The target is a Sel1 repeat-containing protein from Comamonadaceae.

Target sequence: MAWWKRIGCGFQLLLIFSLLIGTYTAWWWIDSARTCETQDEYNLRGICLMRIQERAEQGDNAAQWTYGAYLETERREQEARVWQVRAMHGAQDGLDMRDEMIGYCDRKPGFEAHTVESIMLRVVQTSPDAHLTLLQLYTYPGCGALDLDKASAQIPLLTQCAHLSIEHYLRTASEKHYRVPLATRAAIRSNISLCEKELADPPPMGTTVREFMPVRRQSLDALSRSLAALEP

Starting nanobody, numbered sequentially along the chain like the target: QVQLVESGGGLVQAGGSLRLSCAASGITFRIYAMGWYRQAPGKERELVAGISSFDTSTYYADSVKGRFTISRDNAKNTVYLQMNSLKPEDTAVYYCAAVTDYVRNLTYWGQGTQVTVSS

All structures and binding outcomes here are computed predictions, not measurements.

The first design makes the edit D101Q in CDR3. Asp101 sits against the target's Ala162 and Leu164, hydrogen bonding to the backbone of Leu164 and Ser165 and to the Ser165 side chain. By the model, the design is far less likely to bind, so the starting sequence remains the working design. Gln101 yields no reliable placement of the binder. A short carboxylate probably suits the backbone NH groups at this helix start better than a longer, neutral amide.

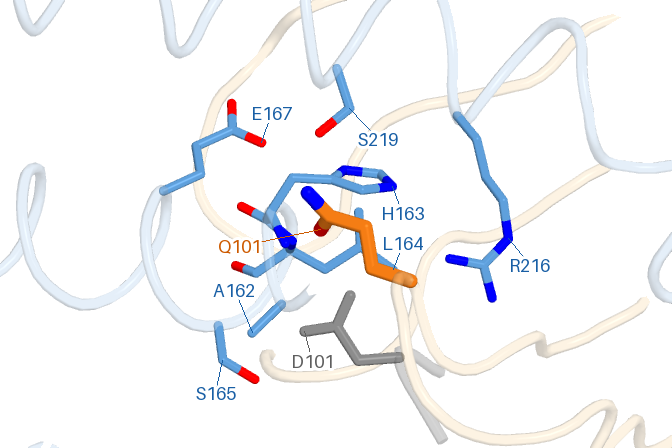
D101Q laid onto the earlier design's pose, with the old side chain gray, the new one orange and target residues, including Ala162, Leu164 and Ser165, blue. The close-ups each come from a single predicted structure, whose polar contacts are dashed; some don't hold up in repeat predictions, and the text doesn't count them.

Y32H edits CDR1, where Tyr32 lies against the target's Asp99 and hydrogen bonds to it. The model rates this design more likely to bind, and it becomes the working design. His32 only grazes Asp99, while the binder's Tyr102 loses its hydrogen bond to target Thr133 and its Arg104 leaves target Leu95. These losses do not explain the gain, though a smaller ring may relieve crowding.

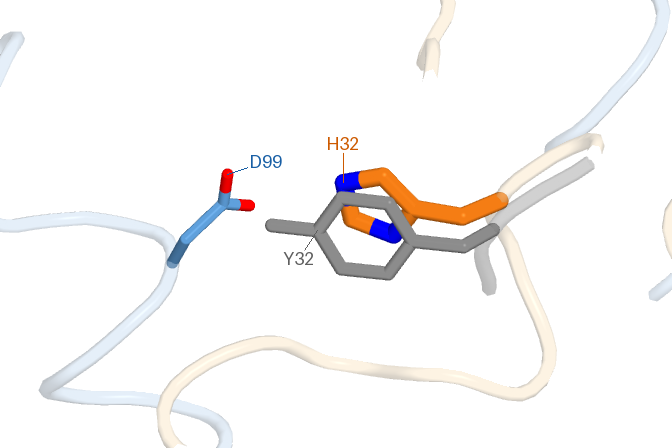
Y32H beside the target's Asp99.

In CDR2, S52D replaces a serine in faint contact with the target's Glu167, Val215 and Ser219. Predicted binding becomes far less likely, and Ser52 stays. The model cannot settle on an arrangement for the complex, plausibly because the edit puts a negative charge in a confined spot beside Glu167.

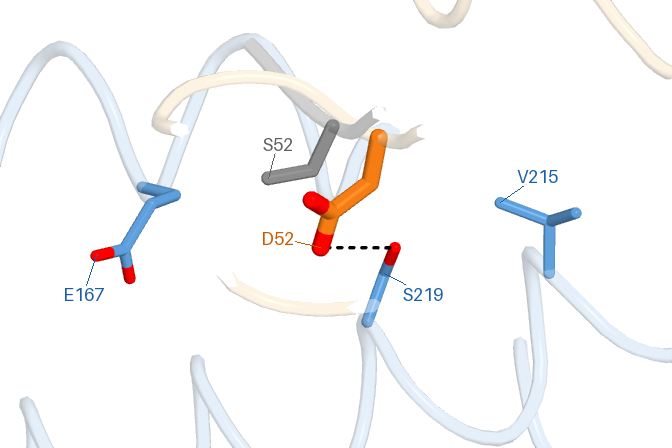
S52D with the target's Glu167, Val215 and Ser219.

T100Q changes a CDR3 threonine whose backbone hydrogen bonds to the target's Arg216. This design is less likely to bind, by the model, and is set aside. Gln100 bonds to target Asp99 instead, and the neighboring Tyr102 loses its contacts with target Asp99 and Gln136. The new side chain may shift the loop, giving up the Arg216 bond for a less useful one.

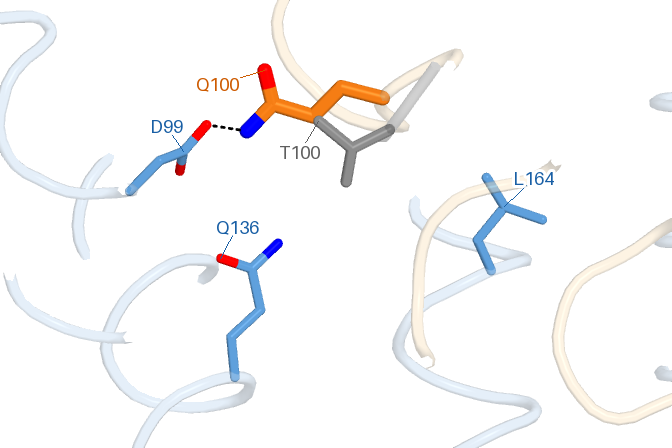
T100Q with the target's Asp99, Gln136 and Leu164.

Ser57 in CDR2 rests against the target's Gln218, and S57W gives it a large aromatic ring. The modelled chance of binding is about the same, so the working design keeps serine. Trp57 spreads over target Val215, Gln218, Ser219 and Ala222, but the binder's framework residues Tyr37, Leu47 and Trp109 lose contacts at target Thr208 and Phe212. The gains and losses may cancel.

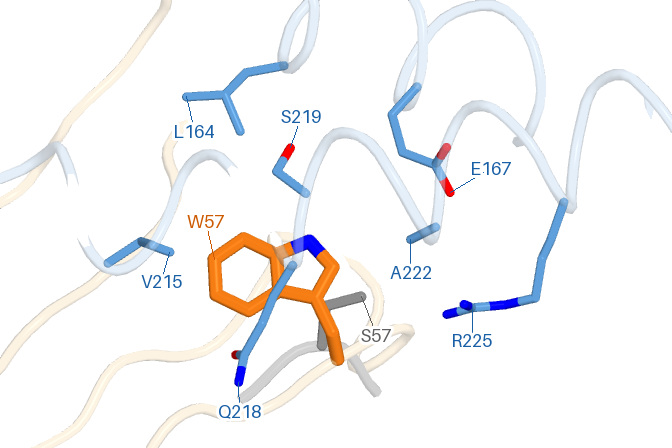
S57W with the target's Val215, Gln218, Ser219 and Ala222.

T28I edits a CDR1 threonine lying against the target's Ile102 and Tyr140. The design comes out more likely to bind in the model and takes over as the working design. Ile28 touches the same residues, and its all-hydrocarbon side chain probably matches that nonpolar patch better. The binder's Arg104 returns to target Leu95. Its Tyr102 loses the same contacts as with T100Q, so that loss alone need not be costly.

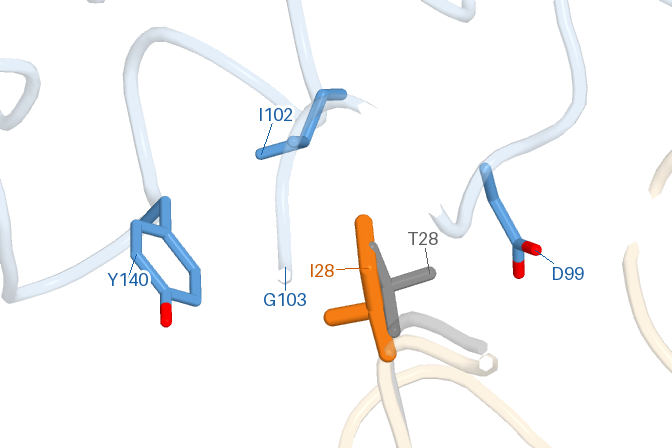
T28I with the target's Ile102, Gly103 and Tyr140.

G50F adds a ring in CDR2, where Gly50 just brushes the target's Val215. The model finds binding far less likely, and the edit is dropped. Phe50 does reach target Phe212 and Val215, but the binder shifts: its Ala33 leaves Phe212 and its Tyr37 leaves target Thr208. The ring seems to wedge into space that the close fit needs.

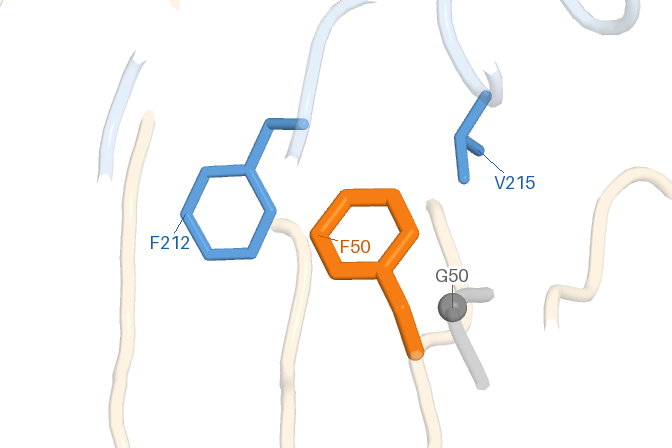
G50F with the target's Phe212 and Val215.

R30S shortens a CDR1 arginine that leans on the target's His168. Binding is predicted to be about as likely as before, and Arg30 is retained. Ser30 hardly reaches His168, while the binder's Thr107 picks up target Thr208. The arginine's contact appears dispensable in this design.

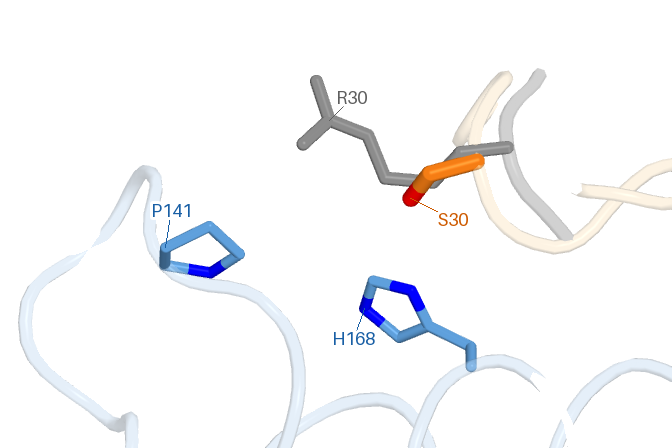
R30S with the target's Pro141 and His168.

Tyr59 in CDR2 covers the target's Pro214 and Val215, and Y59V swaps it for a smaller, branched residue. By the model, this design is less likely to bind, so tyrosine stays. Val59 keeps the same partners, while hydrogen bonds rearrange at the binder's Gln1, Tyr37 and Leu47. A broad ring probably covers the proline more fully than valine can.

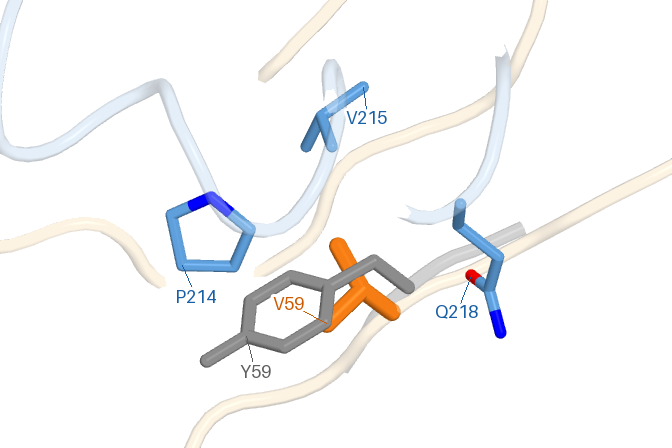
Y59V with the target's Pro214, Val215 and Gln218.

S52E returns to Ser52, which in the working design sits against the target's Ser219. The design is far less likely to bind, according to the model, and is not kept. As with aspartate, no dependable complex emerges. Both acids are larger than serine and share the charge of target Glu167, so crowding, repulsion or both could be responsible.

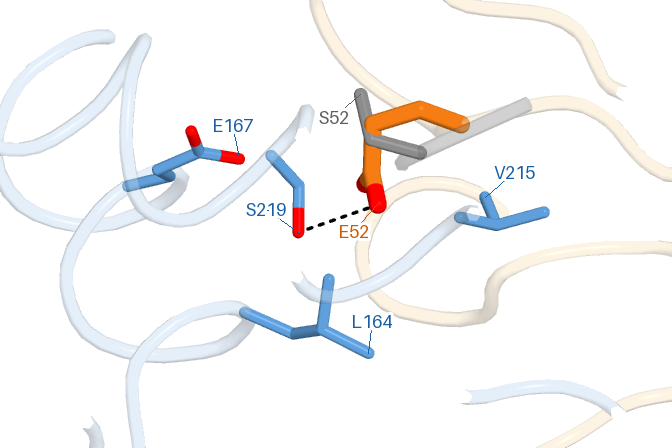
S52E with the target's Leu164, Glu167, Val215 and Ser219.

T58S removes a methyl group from a CDR2 threonine that scarcely meets the target's Gln218. The predicted likelihood of binding is essentially unchanged, and the working design stands. The backbone of Ser58 bonds to Gln218, while the binder's Leu47 loses its backbone bond to target Glu211. This looks like an even exchange, with the methyl mattering little.

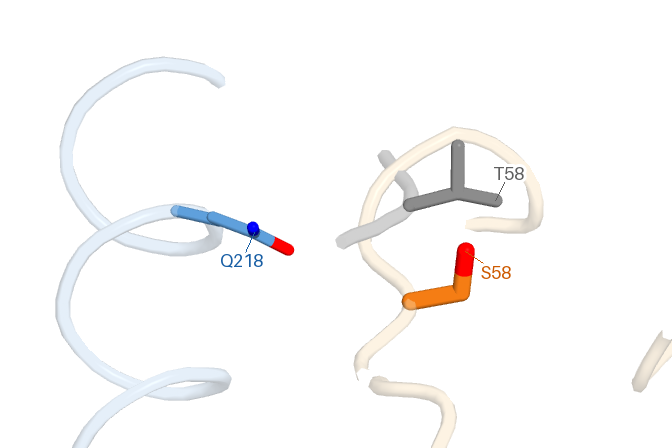
T58S beside the target's Gln218.

I51Y edits a CDR2 isoleucine with only marginal contact to the target's Val215. In the model, binding is far less likely, and Ile51 remains. The binder finds no convincing position on the target. Residue 51 usually points into a nanobody's own core, so a bulky tyrosine may distort CDR2 from within.

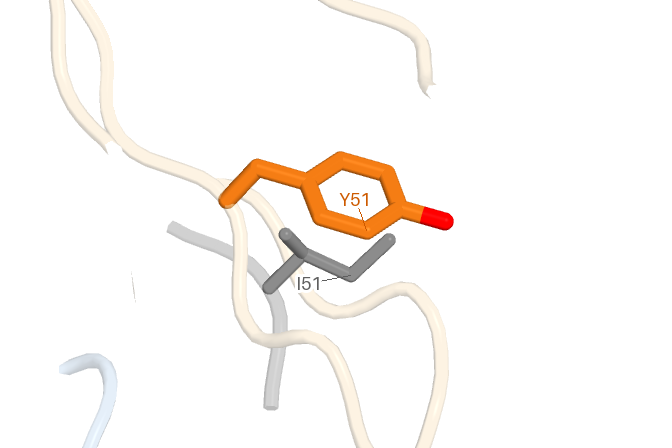
I51Y, with no target residue close enough to be drawn.

S53Y replaces a CDR2 serine that hydrogen bonds to the target's Glu167. The model makes this design far less likely to bind, so it is discarded. Tyr53 holds no consistent contact with the target, and the adjacent Ser52 comes away from target Ser219. The ring probably cannot fit where the small hydroxyl reaches Glu167.

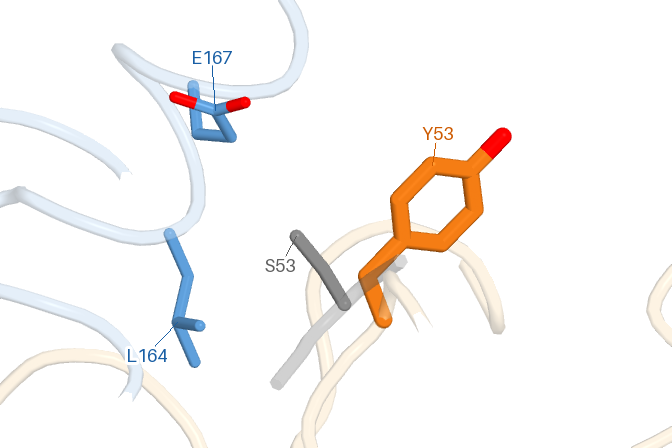
S53Y with the target's Leu164 and Glu167.

M34T edits the end of CDR1, where Met34 only skims the target's Phe212. The result is more likely to bind, by the model, and is adopted as the working design. Thr34 is just as remote from Phe212, but the binder's Ile28 gains target Gly103 and its Arg30 bonds to target His168. Its Tyr37 moves from target Thr208 to Glu211, and its Leu47 loses a bond to Glu211. Residue 34 normally faces inward, so the benefit may come from reseating CDR1.

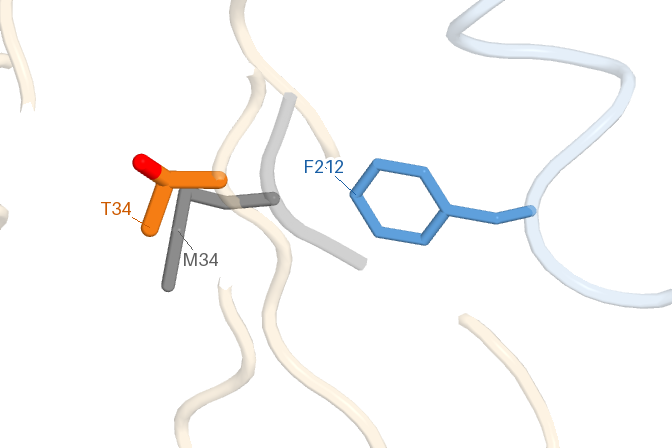
M34T near the target's Phe212.

I51V trims Ile51, which still has little contact with the target's Val215. Binding is less likely in the model, and the edit is not carried forward. Val51 is similarly distant, and no contact change explains the drop. Together with I51Y, this suggests that isoleucine is the size that best supports the loop.

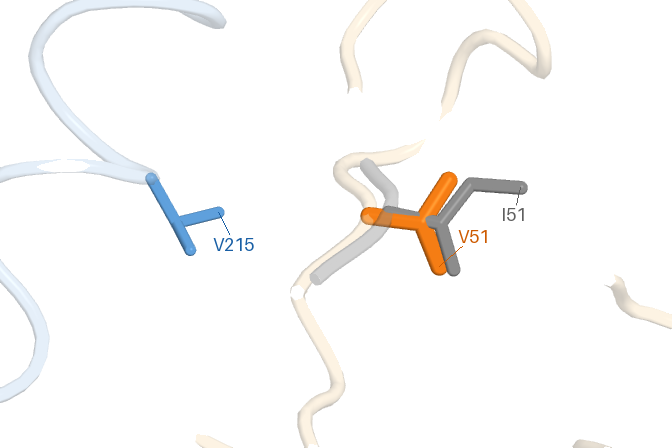
I51V near the target's Val215.

T100V replaces the hydroxyl of Thr100 with a methyl, at the residue whose backbone bonds to the target's Arg216. The model judges the design far less likely to bind, and Thr100 stays. Val100 lies against target Asp99, and the Arg216 bond is gone. The binder's Tyr37 and Leu47 gain contacts, but its Arg30, Ala33 and Phe54 lose contacts with target Glu175, Leu164 and Glu167, respectively. Since glutamine also loses the Arg216 bond, threonine's small size and hydroxyl together may hold CDR3 in place.

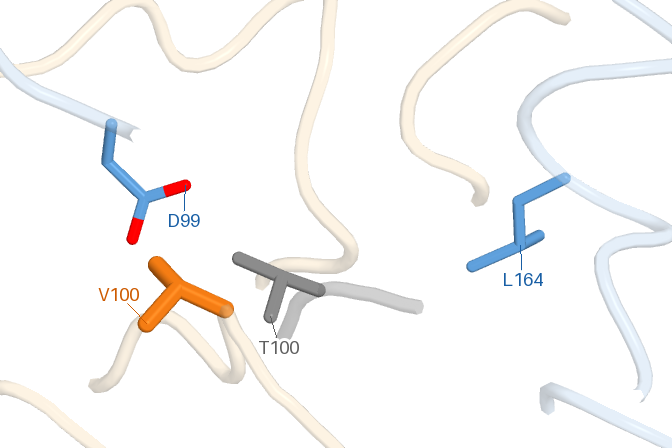
T100V with the target's Asp99 and Leu164.

The best design overall carries T28I/Y32H/M34T, all in CDR1. By the model, it is far more likely to bind than the starting nanobody, and its interface is predicted with confidence.

Final sequence: QVQLVESGGGLVQAGGSLRLSCAASGIIFRIHATGWYRQAPGKERELVAGISSFDTSTYYADSVKGRFTISRDNAKNTVYLQMNSLKPEDTAVYYCAAVTDYVRNLTYWGQGTQVTVSS

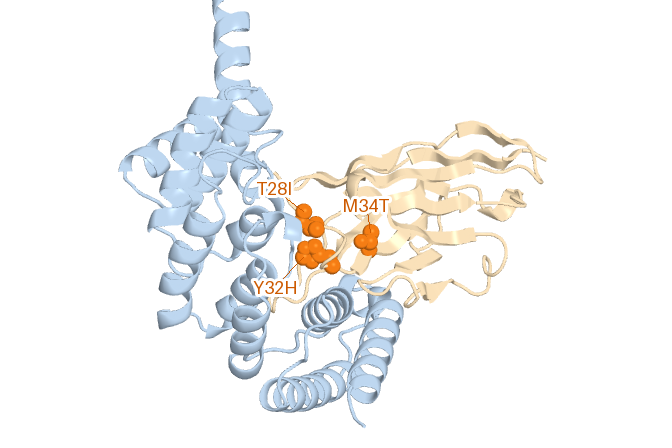
The whole final complex, with the target pale blue, the binder pale orange and the side chains that differ from the start as orange spheres.

The predictions favor a binder that meets this largely helical surface with short polar side chains at the center. In CDR3, that means Asp101 bonding to the target's Leu164 and Ser165, and Thr100 with its backbone bonded to target Arg216. In CDR2, it means small, neutral Ser52 and Ser53 beside target Glu167. The binder's Phe54 and Asp55 contact target Arg171, and its Tyr102 lies by target Asp99, Leu132 and Thr133, though these positions are untested.

Nonpolar patches favor Ile28 against the target's Tyr140 and Tyr59 over its Pro214. The target's Phe212 is surrounded by the binder's Ala33, Tyr37, Leu47 and Val99, with Gly50 apparently leaving it room. His32, Thr34 and Ile51 are preferred despite little direct contact, probably because they shape the loops. Binder positions 30, 57 and 58 tolerate the edits tried.

The model disfavors acids at binder position 52, aromatic rings at 50, 51 and 53, valine at 51, 59 and 100, and glutamine at 100 and 101. Added contacts alone do not raise predicted binding, especially when they displace the framework from the target's Thr208 and Phe212.